Substitutions in an antibody Fv modelled against a NIPSNAP domain-containing protein

Target, a NIPSNAP domain-containing protein from Paenibacillus solanacearum: MCIVFVEYKIGAEHREAYVSWMRGMQAAHPQMEWYEGTEQPGLFVEIWHGLRGEPYRAMQAARRGEEVRQPEWQGWDAMVPWVPGGKDKIHIWQFEKVK

Starting Fv, numbered sequentially along each chain: VH: EVQLQESGPSLVKPSQTLSLTCSVTGDSVTSHMKSWIRKFPGNKLEYMGYIWKDGGIYYHPSLKSRISITRDTSKNQYYLQLNSVTTEDTATYYCASKRGIVWGAGTTVTVSS VL: DIVLTQSPATLSVTPGDSVSLSCRASQSVKYLLHWYQQKSHESPRLLIKYIAVRLSGIPSRFSGSGSGTDFTLSINSVETEDFGMYFCQQSYSNPWTFGGGTKLEIK

Folding the sequences together gives this model.
Amino acid sequence: MCIVFVEYKIGAEHREAYVSWMRGMQAAHPQMEWYEGTEQPGLFVEIWHGLRGEPYRAMQAARRGEEVRQPEWQGWDAMVPWVPGGKDKIHIWQFEKVK
Amino acid sequence: EVQLQESGPSLVKPSQTLSLTCSVTGDSVTSHMKSWIRKFPGNKLEYMGYIWKDGGIYYHPSLKSRISITRDTSKNQYYLQLNSVTTEDTATYYCASKRGIVWGAGTTVTVSS
Amino acid sequence: DIVLTQSPATLSVTPGDSVSLSCRASQSVKYLLHWYQQKSHESPRLLIKYIAVRLSGIPSRFSGSGSGTDFTLSINSVETEDFGMYFCQQSYSNPWTFGGGTKLEIK
């Protein structure tokens, strides 16, 4: 099975807005797990279960600020101003389970 | 700076076709979703339809039989055509882009004999 | 079509008051709920997208909250330039629809 790993930092001054926004996003995407670094405050990780193919490409496009038609992927670029270094510092990788 | 400006007739007779143009400056007509929205007397707003960056189109079901939205990249414009108008089509018509971040100033169209 | 019901229809206040405007959806729109302001003789202006994300240049006295079917636009300490119409709009389901609006007027 695959996961998609998303990693970024959130500026301390934006944490409250980010957390409020991400609670709504997580509620709409139950396949995503949301974590913060235990020794790295402001470092966040998302783990998406089973995200592949067109949904995966749509999620990547949405994070880069590209317009996507799929409602479930709209609005993900709202986080970009909160990330130090912008969209290029939102790291996205797909991993497959080692058999 | 992205700007949108509507142009076309302010008065159209019933049964005629309403044709409006949206001129886009500061961005390409194909860069973001483009839409037509109208505001009726009494402050009701309605999305009439939208054309996505890739050319995909959605029309409001109540208008689908008589609406057309097209674009012309060489003129950097997109268009509304609404056939067989009635007095119920009297409204202020807006073009908009970026899912409502950018709006034209609006143009009032009256449908009357 | 998803119906958005806004209440109250009219809200009369004095500058400096804090107010809340309600929008209720006939079915869940998830987080795809947005707020517009429209003053007389102006085009609609997007204030808040995706429940709570303020657009650039929108004063911090505007905030949004809610989830699913129940949403609120809050204005902390209303200023004279805030009077006008406020609309919620959903982009979850086609056709995209607006609420009937709330008029914010001076008492």

All structures and binding outcomes described here came from computational prediction, not from measurement.

1. Light-chain W96Y, in CDR-L3, was predicted to be neutral, so the starting design remained the incumbent. Both aromatic rings only grazed target Q74. Light-chain L32 gained contact with Q74, while light-chain Y50 lost its hydrogen bond to the target G75 backbone and light-chain V53 left target A78, with no evident net cost.

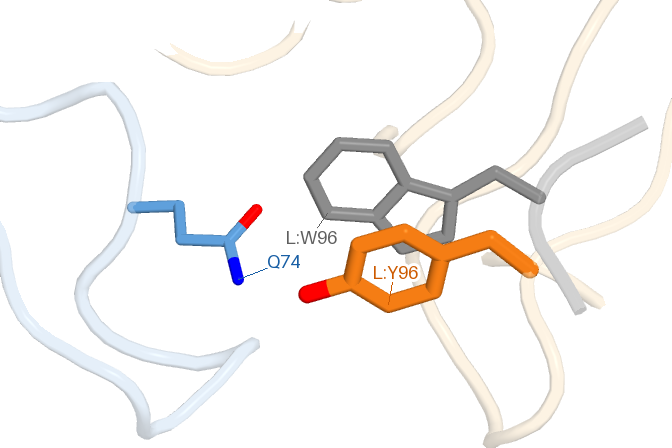
Light-chain W96Y beside target Q74, with the old side chain in gray, the new one in orange and target residues in blue. Throughout, dashed lines are the polar contacts of just the one model drawn; only those that persist from model to model count as bonds in the text.

2. Light-chain S91R scored level with the incumbent and was not kept. The CDR-L3 serine lay at the fringe of target P71 and Q74, and arginine, despite its reach, merely brushed Q74. Heavy-chain M33 picked up packing against target E67, but the new charge found no partner.

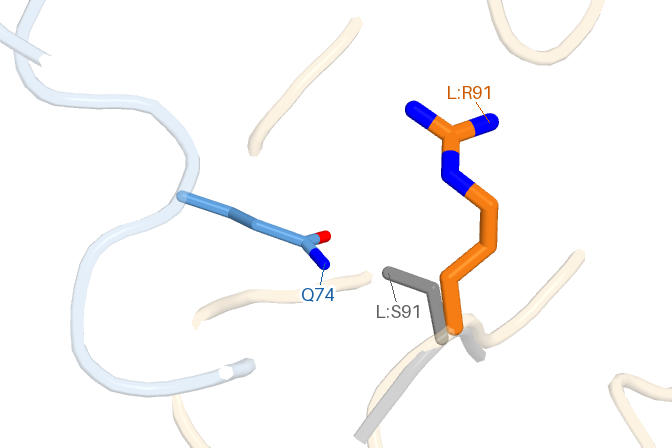
Light-chain S91R near target Q74.

3. The mutant combining heavy-chain W52H with light-chain Y31Q was expected to be a weaker binder and was discarded. In CDR-H2, tryptophan had covered target E67 and R69, whereas histidine reached only R69. In CDR-L1, tyrosine had rested against target M25, A28 and H29 and hydrogen-bonded to the backbone of E72 and Q74; glutamine only lay against G24 and M25. Each substitution gave up aromatic surface, and either could have caused the decline.

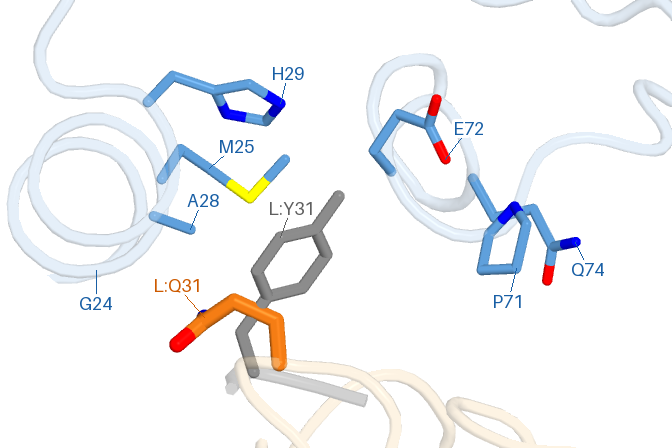
Light-chain Y31Q among target G24, M25, A28, H29, E72 and Q74.

4. Light-chain Y50L was predicted to be strongly deleterious and was rejected. This CDR-L2 tyrosine had lain across target Q74 and G75, with a hydrogen bond to the G75 backbone. With leucine, the Fv could no longer be placed reliably on the target. Glycine leaves the backbone exposed, which probably suited a flat ring better than a branched aliphatic group.

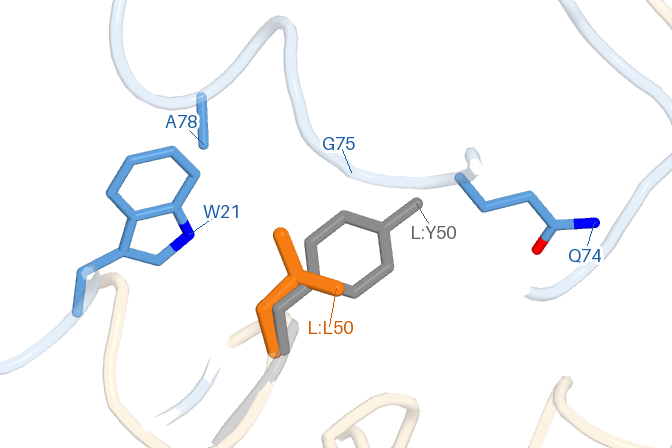
Light-chain Y50L with target W21, Q74, G75 and A78.

5. Heavy-chain G56V was predicted to strengthen binding and became the incumbent. Glycine at this CDR-H2 position had hardly reached target R69, whereas valine sat against it. That arginine already met heavy-chain W52 and D54, and valine plausibly added nonpolar cover for its long side chain.

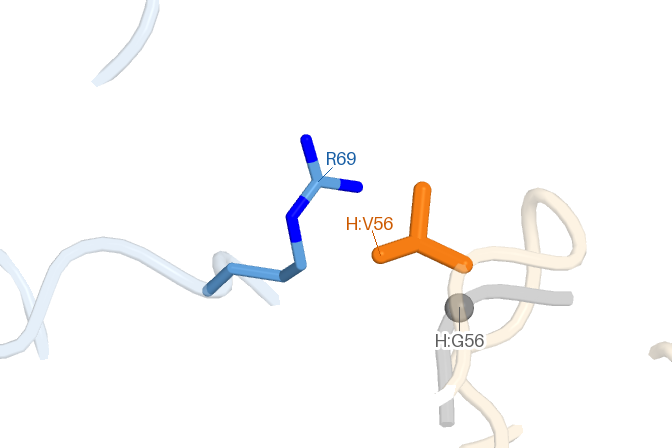
Heavy-chain G56V next to target R69.

6. Light-chain L32E scored far below the incumbent and was dropped. The CDR-L1 leucine had leaned on target P71, and the glutamate mutant yielded no dependable binding geometry. A likely reason was the cost of burying a negative charge beside a proline ring and backbone carbonyls, neither of which could compensate it.

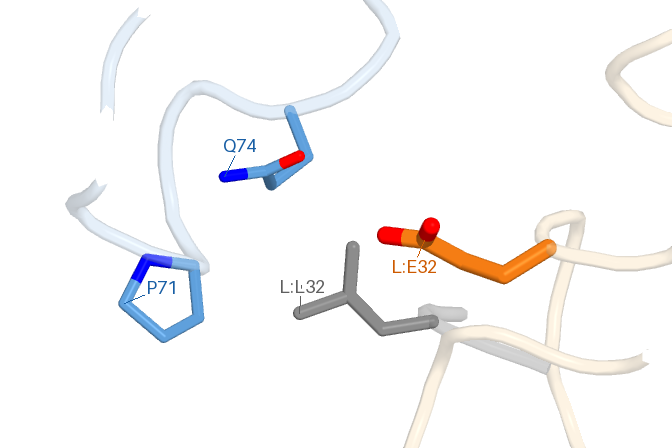
Light-chain L32E near target P71 and Q74.

7. Heavy-chain D54N was predicted to weaken binding, so aspartate stayed. It had formed a salt bridge from CDR-H2 to target R69, while asparagine held no consistent contact with the target. Because the two side chains are nearly the same size and shape, the result pointed to the charge as the useful feature.

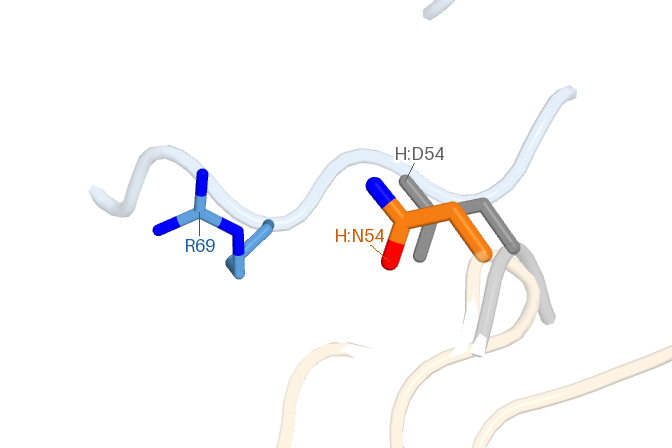
Heavy-chain D54N opposite target R69.

8. Heavy-chain V56W was predicted to be harmless but no improvement, and valine was retained. Tryptophan rested against target R69 as valine had, without gaining another partner. The position apparently had room for bulk, but a small hydrophobic group already supplied the benefit.

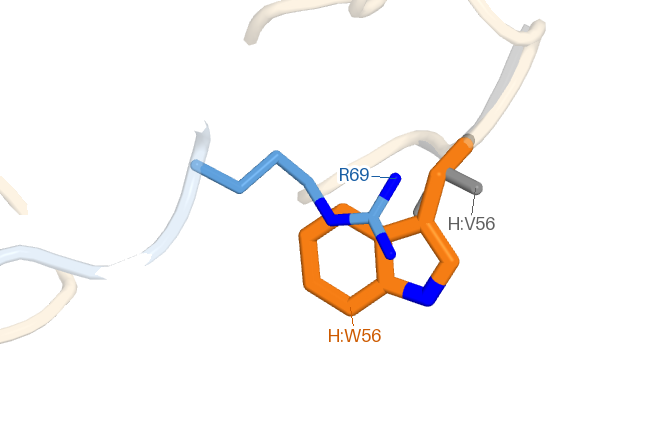
Heavy-chain V56W against target R69.

9. Heavy-chain H32R scored about the same as the incumbent and was not adopted here. The CDR-H1 histidine had only skimmed target E67, and arginine instead hydrogen-bonded to the backbone of target G65. Meanwhile heavy-chain R99, in CDR-H3, lost its salt bridge to E67, so the two changes may have cancelled.

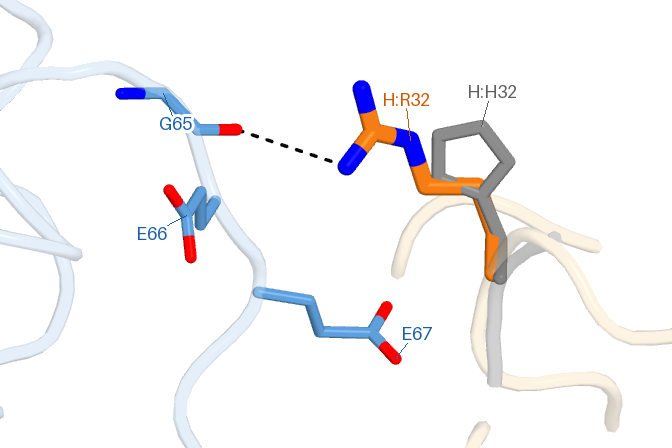
Heavy-chain H32R alongside target G65, E66 and E67.

10. Light-chain Y50T was predicted to be harmful and was set aside. Threonine made only glancing contact with target W21 and G75, giving up tyrosine's coverage of Q74 and G75 and its backbone hydrogen bond. A salt bridge appeared between light-chain K49 and target D77 but did not make up the difference. Together with the leucine mutant, this suggested a need for the broad ring.

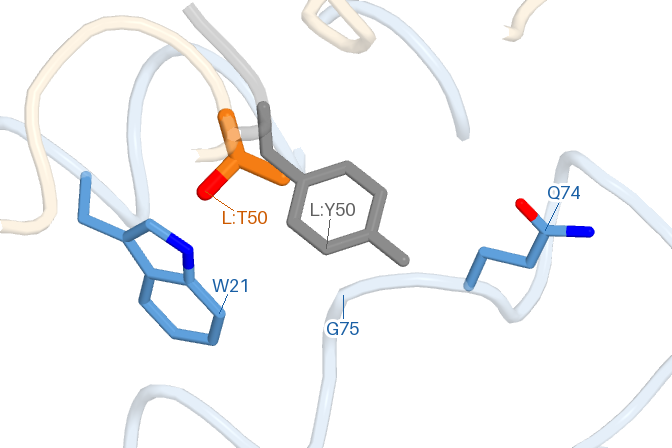
Light-chain Y50T with target W21, Q74 and G75.

11. With light-chain A52V, the Fv was expected to be a stronger binder, and this mutant took over as incumbent. The CDR-L2 alanine had made no lasting contact, but valine reached S20 and W21 on a target helix. Neighbouring light-chain V53 gained target W21 and W82, and heavy-chain K53 formed a backbone hydrogen bond to target E67, although heavy-chain R99 lost its salt bridge there. Better nonpolar contact with the tryptophans was the likeliest explanation.

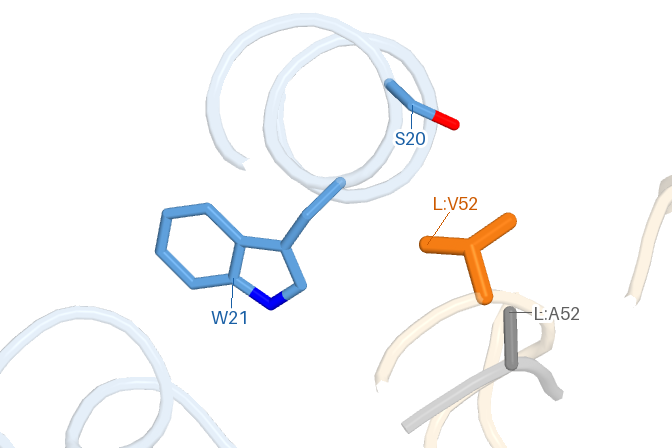
Light-chain A52V facing target S20 and W21.

12. Light-chain Y31F/V52M was predicted to weaken binding sharply and went no further. Phenylalanine touched target M25 and Q74 but lost A28 and, lacking the hydroxyl, the hydrogen bonds to the E72 and Q74 backbone. Methionine traded target S20 for W82, keeping W21, while light-chain V53 came off W21. Salt bridges from heavy-chain R99 to target E67 and light-chain K49 to target D77 did not compensate. The missing hydroxyl was a plausible cause, but neither substitution was tested alone.

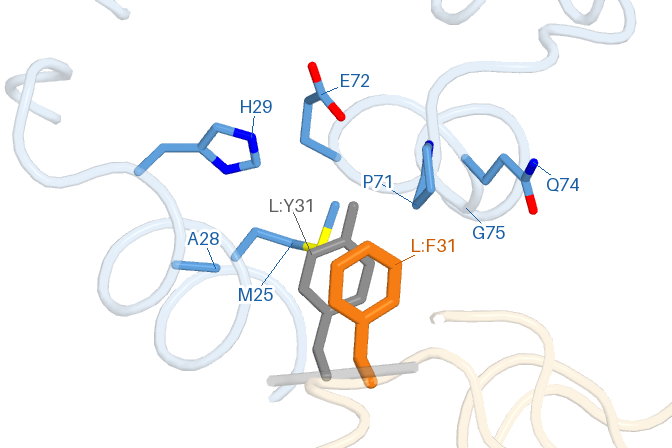
Light-chain Y31F among target M25, A28, E72 and Q74.

13. Heavy-chain H32R together with light-chain L32N scored above the incumbent, and both were carried forward. Arginine stayed at the margins of target G65 and E67, much as histidine had at E67. Asparagine replaced leucine's nonpolar contact with target P71 by a hydrogen bond to its backbone, something its uncharged amide could donate and glutamate could not. Light-chain Y92 moved against P71, and light-chain V53 lost target W82. The earlier neutral result for H32R hinted that asparagine mattered more, though that was on a different background.

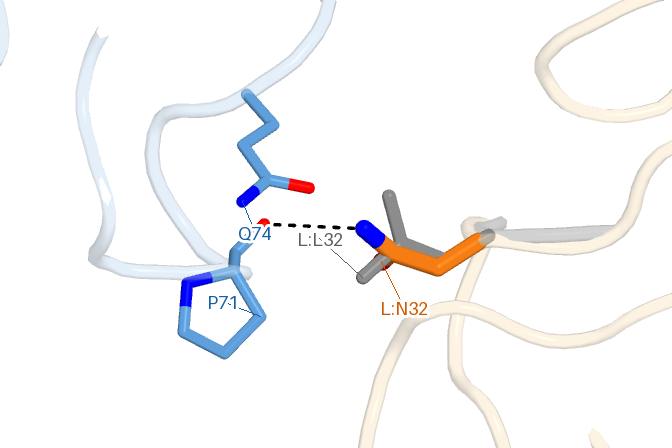
Light-chain L32N beside target P71 and Q74.

14. Heavy-chain R32N was predicted to be neutral, leaving arginine in place. Asparagine lost the faint contact with target G65 and only grazed E67. With histidine, arginine and asparagine all tolerated, this position appeared to contribute little, which supported the light-chain explanation for the preceding gain.

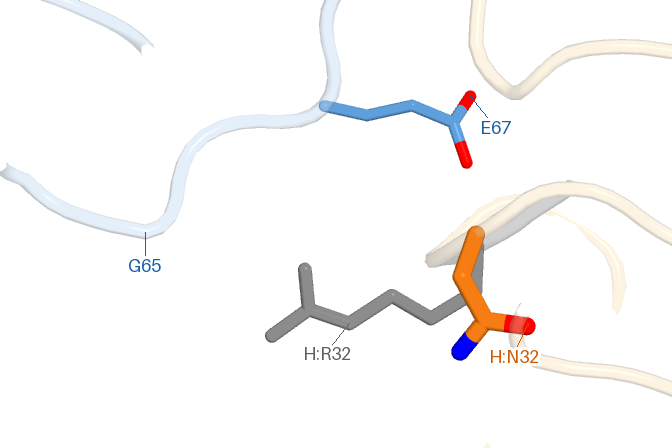
Heavy-chain R32N near target G65 and E67.

15. Heavy-chain M33R/K53S was expected to bind about as well as the incumbent and was not kept. Both positions, in CDR-H1 and CDR-H2 respectively, retained their backbone hydrogen bonds to target E67. Serine added a further hydrogen bond to it, arginine formed no salt bridge, and light-chain Y92 slipped off target P71. The main chain seemed to matter more here than the side chains.

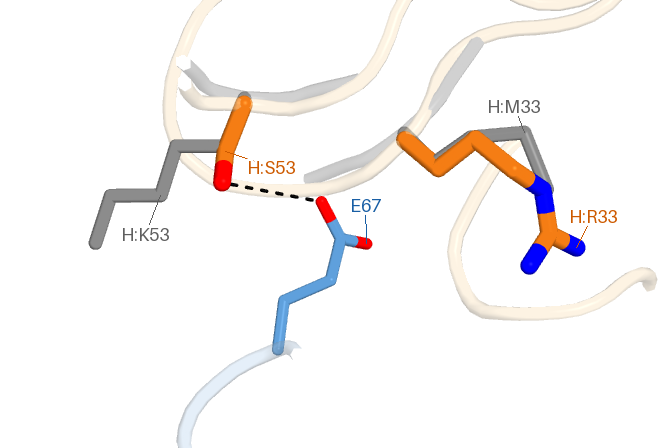
Heavy-chain M33R/K53S around target E67.

16. Heavy-chain M33D was predicted to be harmless, and the incumbent stood. Aspartate preserved the backbone hydrogen bond to target E67 while bringing a like charge close to it. Heavy-chain R99 gained a hydrogen bond to target Q74, and light-chain Y92 lost target P71. The contacts did not clearly explain why the repulsion went unpenalized.

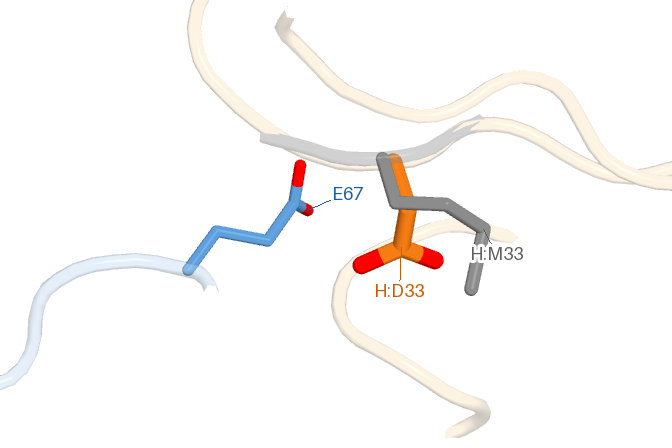
Heavy-chain M33D next to target E67.

17. Heavy-chain M33Q with light-chain S91N scored on a par with the incumbent and was passed over. Glutamine held the same backbone hydrogen bond to target E67, as every residue tried there had. Asparagine turned serine's marginal contacts into a hydrogen bond with target Q74, perhaps worth little more than the bonds to water it displaced.

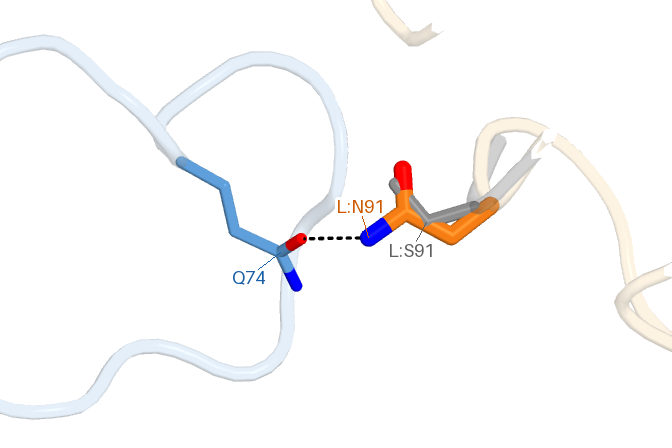
Light-chain S91N with target Q74.

18. Light-chain V53Y was predicted to be severely deleterious and was rejected. The CDR-L2 valine had fitted against target W21 and A78, but tyrosine kept only A78. Light-chain V52 also lost W21, and light-chain Y31 lost a hydrogen bond to the target P71 backbone. The ring was probably too large for the site and disturbed the seating of the light chain.

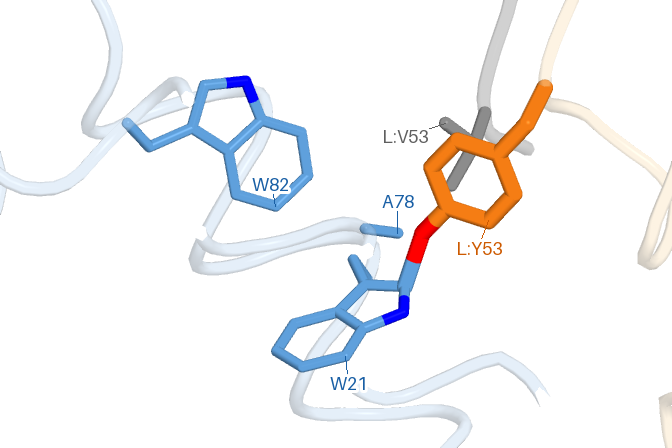
Light-chain V53Y among target W21, A78 and W82.

The best design was the mutant from paragraph 13, carrying heavy-chain H32R/G56V and light-chain L32N/A52V. It had a confidently modelled interface and was expected to be a much stronger binder than the starting Fv.

Final sequence: VH: EVQLQESGPSLVKPSQTLSLTCSVTGDSVTSRMKSWIRKFPGNKLEYMGYIWKDGVIYYHPSLKSRISITRDTSKNQYYLQLNSVTTEDTATYYCASKRGIVWGAGTTVTVSS VL: DIVLTQSPATLSVTPGDSVSLSCRASQSVKYNLHWYQQKSHESPRLLIKYIVVRLSGIPSRFSGSGSGTDFTLSINSVETEDFGMYFCQQSYSNPWTFGGGTKLEIK

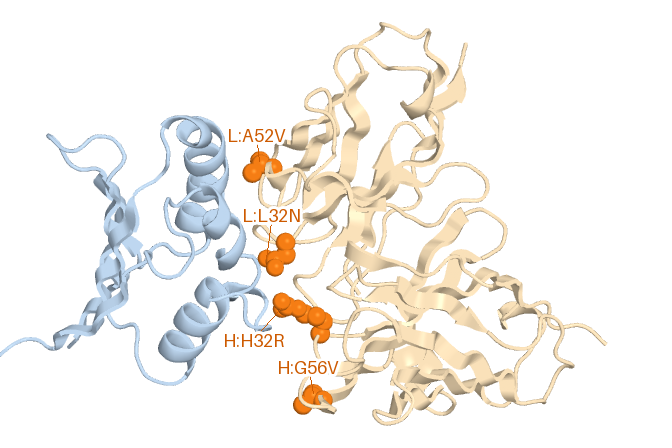
The final complex, with the target in pale blue, the binder in pale orange and side chains that differ from the start as orange spheres.

Along target P71 to G75, the predictions favored flat rings and uncharged hydrogen-bond donors. Light-chain Y50 covered Q74 and G75, light-chain N32 bonded to the P71 backbone, and light-chain Y31 bridged this backbone to M25 and A28. Y31 looked worth keeping, although it was only changed in double mutants. At target W21 and A78, compact hydrophobic side chains were favored, with valine at light-chain 52 and 53.

Target R69 was best served by a negative charge at heavy-chain 54 and nonpolar cover at heavy-chain 56, alongside heavy-chain W52. Target E67 was held by W52 and by backbone hydrogen bonds at heavy-chain 33 and 53. Side-chain choice mattered little at heavy-chain 32 and 33 or light-chain 91 and 96.

The predictions argued against a negative charge at light-chain 32, a bulky ring at light-chain 53, removing the ring at light-chain 50, and neutralizing heavy-chain D54. Extra polar contacts at the periphery did not reliably improve predicted binding.